# An antibody interface on a Mesorhizobium TfoX/Sxy protein

The target, a TfoX/Sxy family protein (or one domain of it) from an unclassified Mesorhizobium: MVERLRAALGQRAFTEQKMFGGTCFMLNGNMLIGTSKRGLLVRVGKAAHETAAARPHARPMEMGGRAMEGYVHVAPEGTATEADLDSWLDLALAFVETLPPKSKPAKVAKKRM

The starting antibody Fv: VH: QVQLVQSGAELKKPGSSVKVSCKASGYRIRSSILNWVKQAPGQGLEWIGRIIPAIDLPHYNQDFKDKATLTVDKSTNTAYMELSSLRSEDTAVYYCARQQQFGALDWGQGTLVTVSS VL: DIQMTQSPSTLSASVGDRVTITCKASENVDGWLSWYQQKPGKAPKLLIYGASTLHTGVPSRFSGSGSGTDFTLTISSLQPDDFATYYCGQGYEEPLTFGQGTKVEVK

Predicted structure:
Amino acid sequence: MVERLRAALGQRAFTEQKMFGGTCFMLNGNMLIGTSKRGLLVRVGKAAHETAAARPHARPMEMGGRAMEGYVHVAPEGTATEADLDSWLDLALAFVETLPPKSKPAKVAKKRM
Amino acid sequence: QVQLVQSGAELKKPGSSVKVSCKASGYRIRSSILNWVKQAPGQGLEWIGRIIPAIDLPHYNQDFKDKATLTVDKSTNTAYMELSSLRSEDTAVYYCARQQQFGALDWGQGTLVTVSS
Amino acid sequence: DIQMTQSPSTLSASVGDRVTITCKASENVDGWLSWYQQKPGKAPKLLIYGASTLHTGVPSRFSGSGSGTDFTLTISSLQPDDFATYYCGQGYEEPLTFGQGTKVEVK
Repeated sequence: MVERLRAALGQRAFTEQKMFGGTCFMLNGNMLIGTSKRGLLVRVGKAAHETAAARPHARPMEMGGRAMEGYVHVAPEGTATEADLDSWLDLALAFVETLPPKSKPAKVAKKRM
Repeated sequence: QVQLVQSGAELKKPGSSVKVSCKASGYRIRSSILNWVKQAPGQGLEWIGRIIPAIDLPHYNQDFKDKATLTVDKSTNTAYMELSSLRSEDTAVYYCARQQQFGALDWGQGTLVTVSS
Repeated sequence: DIQMTQSPSTLSASVGDRVTITCKASENVDGWLSWYQQKPGKAPKLLIYGASTLHTGVPSRFSGSGSGTDFTLTISSLQPDDFATYYCGQGYEEPLTFGQGTKVEVK
């Protein structure tokens, strides 16, 4: 998965941050996509949240029993093809590229499209 | 590098429709949010709506929800805005604009739509 | 909806003048404020985003300041190329809204 994401991001100014059990891809200091054995955590933003969570193999992301608005979990089956992965990456890019740049990992957004 | 190139000027009769194109180059259109803005002659800027091309999800200004339809052809890297039931007050320059950091807009060159009998 | 109010509507100035244009939002826009320049027959051009960040290729005589609801565009020494109409716009919430414009014209 990590190598697939590096290839798809290409020459974009991204960084990688190691986390327990996976890798977090950052764009301008904002979380874009996190990898794990359970699949991908995809930051889609509030506006896309409902539509994205309704896609095959996707569900709302939860942390400590609370829904993380603007974040979707995608099971490994949901990124089986490169077309499926590109679809999720493009959705994350469309939102995260609009955010103010940061020097630290992003907090959960309260209000953004 | 990154550019939005819009279709040429249109002269239309009342009651007809028009479809304005906006071709993206230098990036995949599905990796950004695309906005549409109206500027009537001698007037300011009015937001029509925007589309999230990756999921074909448009959001409209309430004033345009029955006037404008926003679509994308991802295979041609081109967005479209269709205006229906054209009237004289629809005469304007129409811009597509790529959304950037802080919601800032990077504009196409504009398309003049003139509605006259 | 967030209303954006610019002041003044028209400004007469000479080359070399310091020009100040203000923009007031009816609600806090959290710094999601941009400034655009538009010349007749041309598309708006992004000058400033995030209230104070100069867009690539924009001359350093342009600057932006402010926060919350009150924002300012300053041209430190007006040049012949700067006679244009200026708009502020907020990207914080839908519908996106713009000021009514400020026309900077030769004195």

The site combined a helical surface, including Ala48, Thr51, Asp90, Leu91, Leu93, Ala94, Glu97 and Thr98, with a loop carrying Pro100 and Pro101. Antibody residues are marked H: or L: for the heavy or light chain and numbered sequentially along each, while unprefixed residues belong to the target.

At the start, CDR-H1 paired H:Arg28 and H:Arg30 with Asp90, and CDR-H2 rested against Ala48, Thr51 and Leu91. CDR-H3 covered Thr98 and the prolines, joined at Pro100 by L:Trp32. All structures and binding changes described here were computed, and none was checked by experiment.

## The CDR-H2 edge

H:L57K lowered predicted affinity relative to the starting design. The leucine had only grazed Ala47 and Thr51, whereas the lysine formed a hydrogen bond to the Ala47 backbone. Other contacts appeared too, including a backbone hydrogen bond from H:Ala54 to Arg55. These gains did not explain the loss, although an exposed hydrogen bond often earns little because water supplies the same interaction.

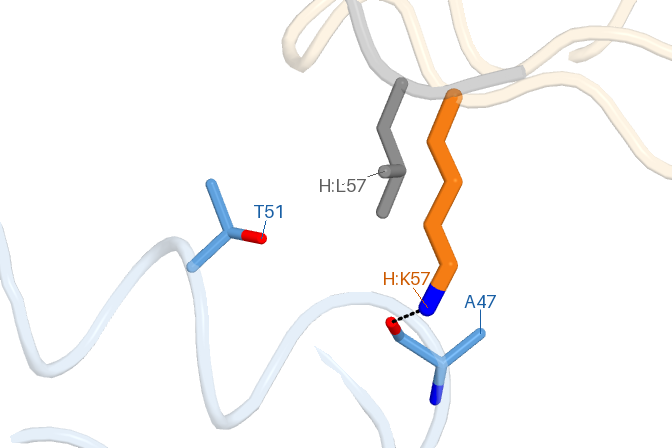
H:L57K beside Ala47 and Thr51, with the old side chain in gray, the new one in orange and target residues in blue. Throughout, dashed lines are the polar contacts of just the one model drawn; some don't hold up in repeat predictions, and the text doesn't count them.

The H:A54V mutant was a poorer predicted binder. Alanine had sat against Asp90 and Leu91, and valine kept both contacts while also reaching Ser87. Its branched side chain may have crowded a spot that a methyl group already filled, so the starting design stayed.

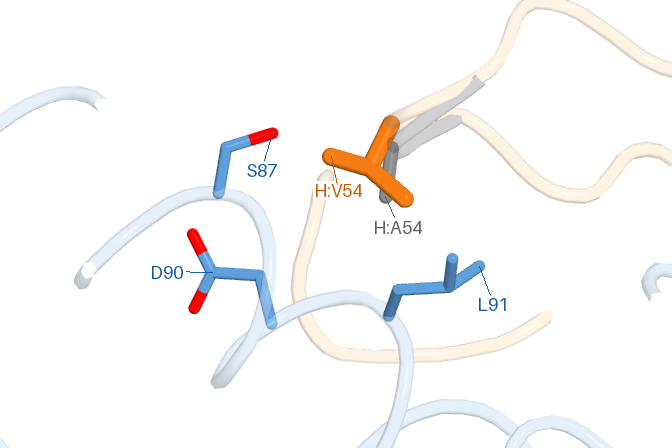
H:A54V with Ser87, Asp90 and Leu91.

## The light chain

Together, L:V29I, L:G31A and L:Y92K strengthened predicted binding, and all three were carried forward in the best design so far. None of these positions, in CDR-L1 and CDR-L3, held a steady target contact before or after. An indirect effect on the loops around L:Trp32 was conceivable, but the contacts offered no explanation, and no single mutation could be credited.

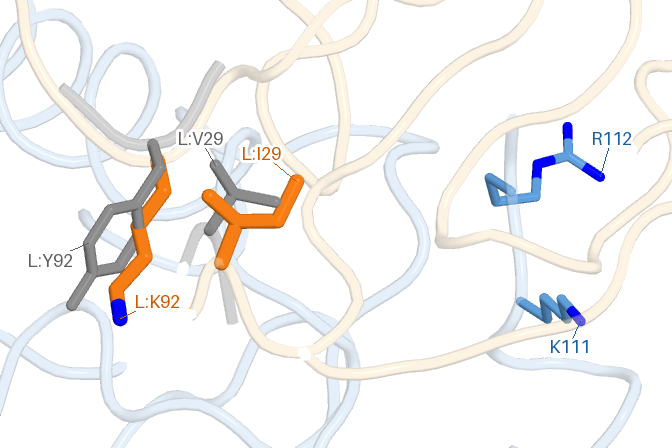
L:Y92K and L:V29I, shown with the target's Lys111 and Arg112.

L:W32V was predicted to be strongly deleterious. The tryptophan in CDR-L1 had lain against Pro100, while valine made no lasting contact with the target. Aromatic faces pair well with proline rings, and the much shorter valine probably could not span the gap.

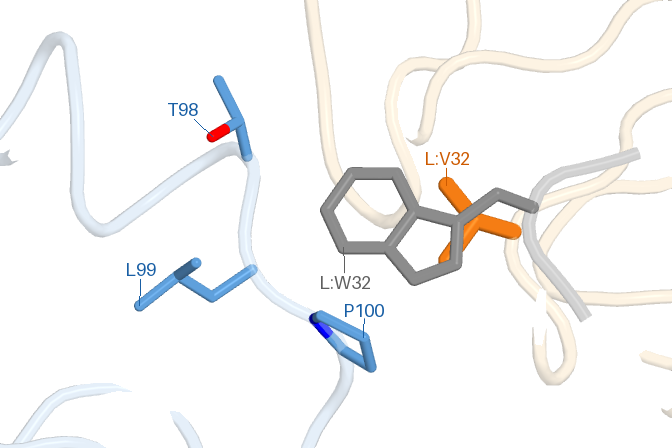
L:W32V near Thr98, Leu99 and Pro100.

## The heavy-chain loops along the helices

Predicted affinity fell sharply when H:S31R, H:I55L and H:L57K were combined. In the best design so far, H:Ser31 had nestled against Asp90 and Leu93 and shared a backbone hydrogen bond with Ala94. H:Ile55 had contacted Ala48, Thr51, Arg55 and Leu91, with H:Leu57 at the margin. The mutant could not be placed reliably on the target, so its contacts were unknown. H:L57K had already been unfavorable alone, but each mutation's share of this larger loss was unclear.

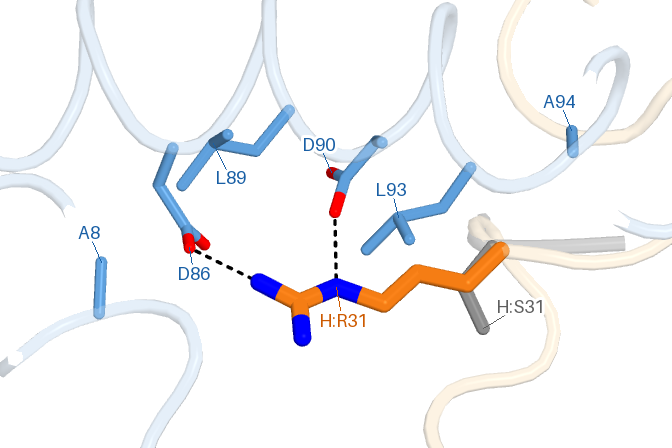
H:S31R with Ala8, Asp86, Leu89, Asp90, Leu93 and Ala94.

A mutant carrying H:I33L, H:L57S and H:Q100E had much weaker predicted binding. H:Ile33 had been seated on Ala94, whereas leucine only brushed Ala94 and Thr98. Serine at H:57 gave up the faint contacts of leucine there. Glutamate at H:100 stayed marginally in touch with Glu97 and Thr98, as glutamine had, but brought a negative charge near an acidic residue. Looser packing and repulsion were both plausible causes, and this mutant could not separate them.

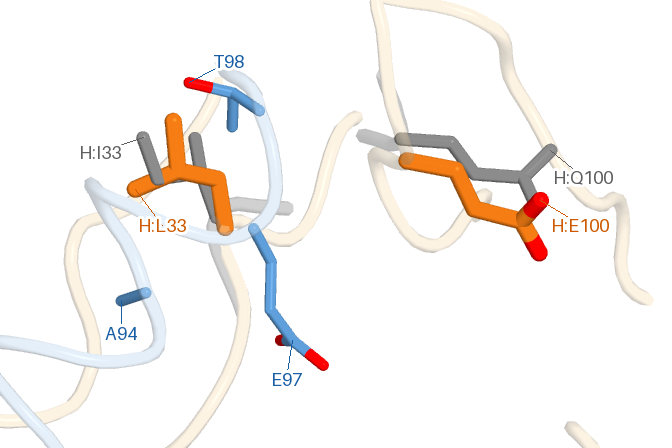
H:I33L and H:Q100E facing Ala94, Glu97 and Thr98.

H:S31K, H:I52F and H:Q100F together produced a far poorer predicted binder. They replaced the serine beside Asp90 and Leu93, an isoleucine resting on Ala48, and the glutamine skimming Glu97 and Thr98. No trustworthy binding arrangement emerged. All three side chains were larger, which suggested crowding without showing where.

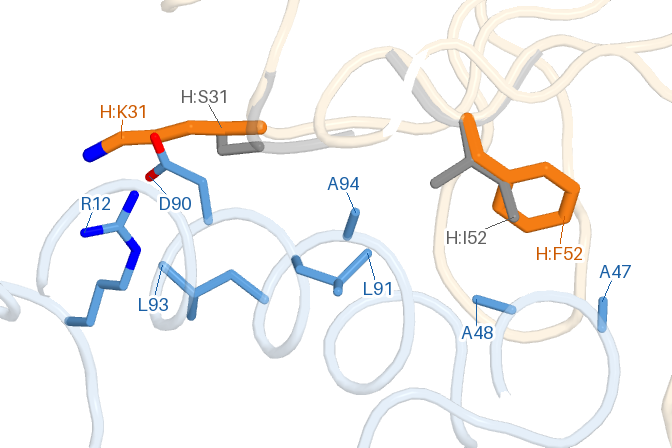
H:S31K and H:I52F with Arg12, Ala47, Ala48, Asp90, Leu91, Leu93 and Ala94.

With H:L57H alone, predicted affinity was much lower. Leucine had lightly touched Ala47, Ala48 and Thr51, and histidine retained the light touch on Ala47 and Thr51. Elsewhere, H:Gln101 gained a contact with Pro101. Such small differences did not account for so large a drop, though both histidine and lysine were more polar than the leucine they replaced.

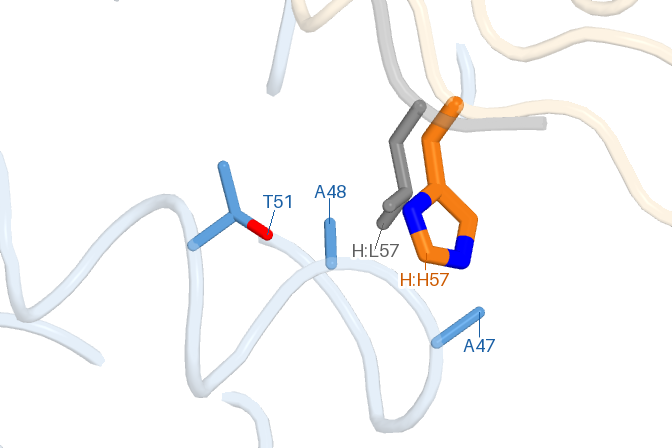
H:L57H next to Ala47, Ala48 and Thr51.

H:S31L weakened predicted binding. Leucine still met Asp90 and Leu93, but the backbone hydrogen bond to Ala94 disappeared, as did the contact between H:Phe102 and Pro101. A side chain can disrupt a backbone bond by holding the chains apart. Serine's small size probably allowed a close approach, a reading that also fitted the arginine and lysine mutants.

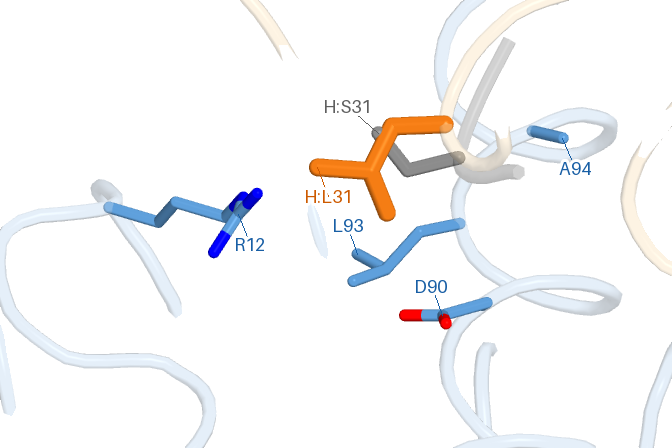
H:S31L with Arg12, Asp90, Leu93 and Ala94.

## CDR-H3 and its neighbors, from Ala94 to the prolines

H:F102W raised predicted affinity and joined the best design so far. Like phenylalanine, tryptophan lay against Pro100 and Pro101 and made a backbone hydrogen bond with Thr98. The broader indole ring probably covered the prolines more fully. H:Gln101 also picked up a contact with Pro101, but that had happened with H:L57H as well, so it was no guarantee of a benefit.

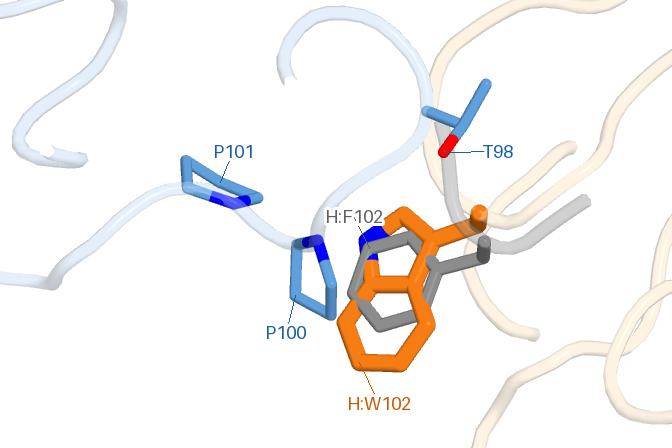
H:F102W against Thr98, Pro100 and Pro101.

The combination of H:S32T, H:A54L and H:G103Q was predicted to be highly deleterious. H:Ser32 had formed a hydrogen bond with Glu97, which threonine lost while only grazing Ala94. Leucine at H:54 extended the contact with Leu91 to Ser87 and Asp90, much as valine had. Glutamine at H:103, like glycine, hardly met Thr98. The missing hydrogen bond and the extra bulk at H:54 were both suspects, though neither was isolated.

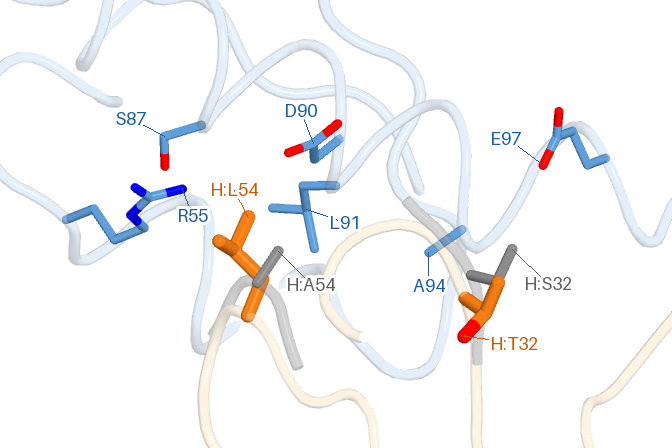
H:A54L and H:S32T with Arg55, Ser87, Asp90, Leu91, Ala94 and Glu97.

Predicted binding was far weaker with H:S32D. The hydrogen bond to Glu97 gave way to a close pairing of negative charges. Backbone hydrogen bonds from H:Ser31 to Ala94 and from H:Gln101 to Glu97 were also lost, while H:Ala54 gained contact with Asp90. Repulsion likely disturbed this whole stretch. Since threonine had also failed to keep the bond to Glu97, serine's fit appeared to depend on shape as well as chemistry.

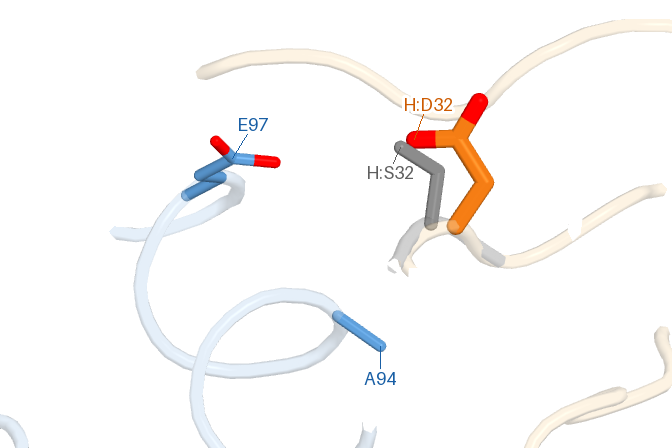
H:S32D beside Ala94 and Glu97.

H:R98Y gave a poorer predicted binder. The arginine at the base of CDR-H3 had formed a salt bridge with Glu97, whereas tyrosine found no stable partner on the target. The backbone bond between H:Ser31 and Ala94 vanished too. Glu97 seemed to favor a positive neighbor, which may also have helped hold CDR-H1 in place.

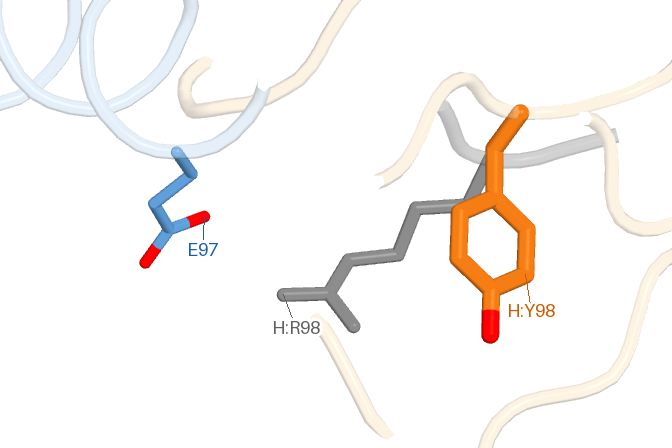
H:R98Y and the target's Glu97.

Combining H:A54T, H:L57Y and H:W102F greatly lowered predicted affinity. Threonine added Ser87 to alanine's contact with Leu91, and tyrosine only skimmed Ala47 and Thr51, losing leucine's slight contact with Ala48. Phenylalanine kept the proline contacts and the backbone bond to Thr98, but reversed a mutation that had been favorable alone. That reversal probably contributed, and the cost of the other two could not be apportioned.

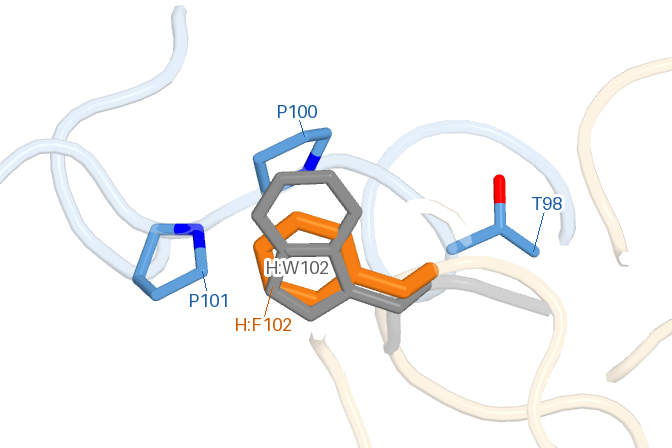
H:W102F with Thr98, Pro100 and Pro101.

A mutant with H:S31F, H:I52L and H:G103P showed much weaker predicted binding. The original residues had supplied the close approach to Asp90, Leu93 and Ala94, a contact with Ala48, and a faint touch on Thr98, respectively. The mutant's position on the target was too uncertain to read new contacts. Bulk at H:31 was again a possible cause, as was proline's restriction of the CDR-H3 backbone.

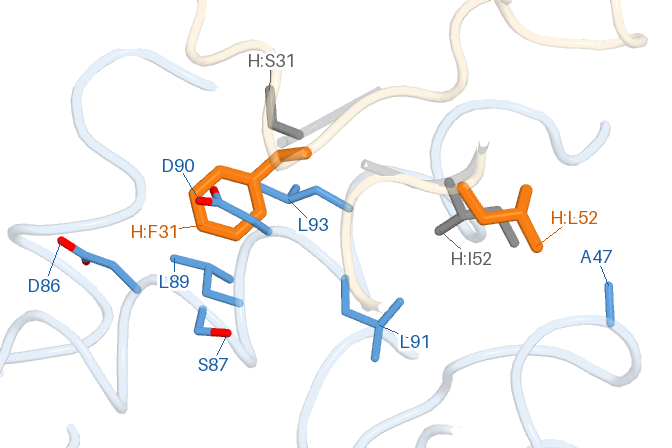
H:S31F and H:I52L, laid onto the earlier design's pose, with Ala47, Asp86, Ser87, Leu89, Asp90, Leu91 and Leu93.

H:Q99M was predicted to be beneficial and was kept. Glutamine and methionine both rested on Thr98, so the contact partner did not change. Methionine has a similar reach without the polar amide, and it may have suited the threonine's methyl group while costing less to remove from water.

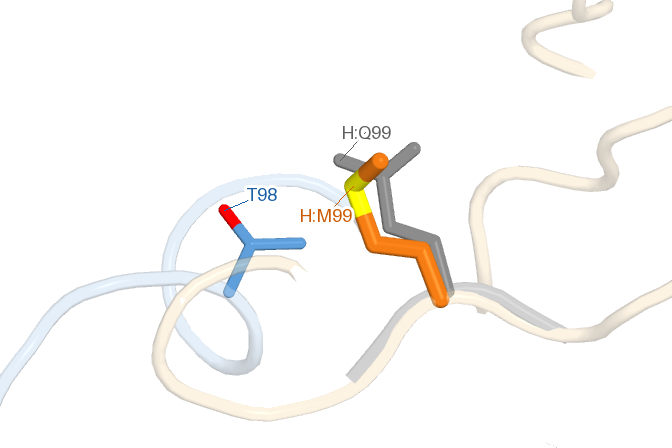
H:Q99M against Thr98.

## The whole interface

The best design overall carried L:V29I, L:G31A, L:Y92K, H:F102W and H:Q99M. Its predicted binding was far stronger than that of the starting design, and its interface was modelled with confidence.

The final sequences: VH: QVQLVQSGAELKKPGSSVKVSCKASGYRIRSSILNWVKQAPGQGLEWIGRIIPAIDLPHYNQDFKDKATLTVDKSTNTAYMELSSLRSEDTAVYYCARMQQWGALDWGQGTLVTVSS VL: DIQMTQSPSTLSASVGDRVTITCKASENIDAWLSWYQQKPGKAPKLLIYGASTLHTGVPSRFSGSGSGTDFTLTISSLQPDDFATYYCGQGKEEPLTFGQGTKVEVK

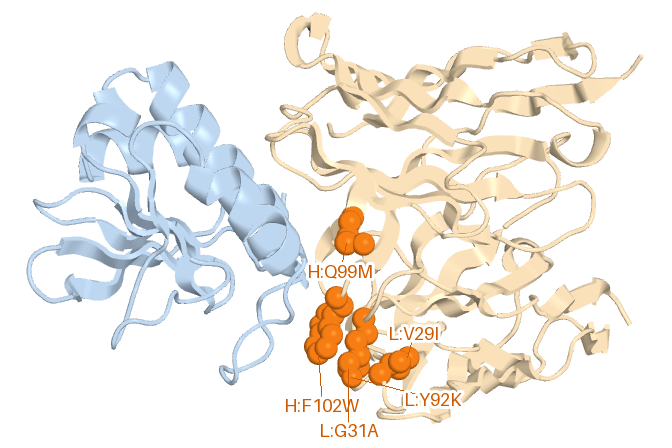
The final complex, with the target in pale blue, the antibody in pale orange and side chains that differ from the start as orange spheres.

The predictions favored large aromatic side chains over Pro100 and Pro101, with tryptophan at both H:102 and L:32, and a flexible nonpolar methionine at H:99 against Thr98. The acidic residues were met by complementary partners: H:Arg98 and H:Ser32 for Glu97, and H:Arg28 and H:Arg30 for Asp90, although that pair was never varied. Along the helices, the predictions favored small residues at H:31 and H:54, with the backbone bond to Ala94 intact. Isoleucines at H:33 and H:55 supplied nonpolar packing but were never tested singly, and no replacement tried at H:57 improved on leucine.

The changes to avoid, by these predictions, were a negative charge near Glu97, extra bulk at H:31 or H:54, and smaller side chains over the prolines. Added contacts alone were a poor guide, since several mutants gained them and still lost predicted affinity.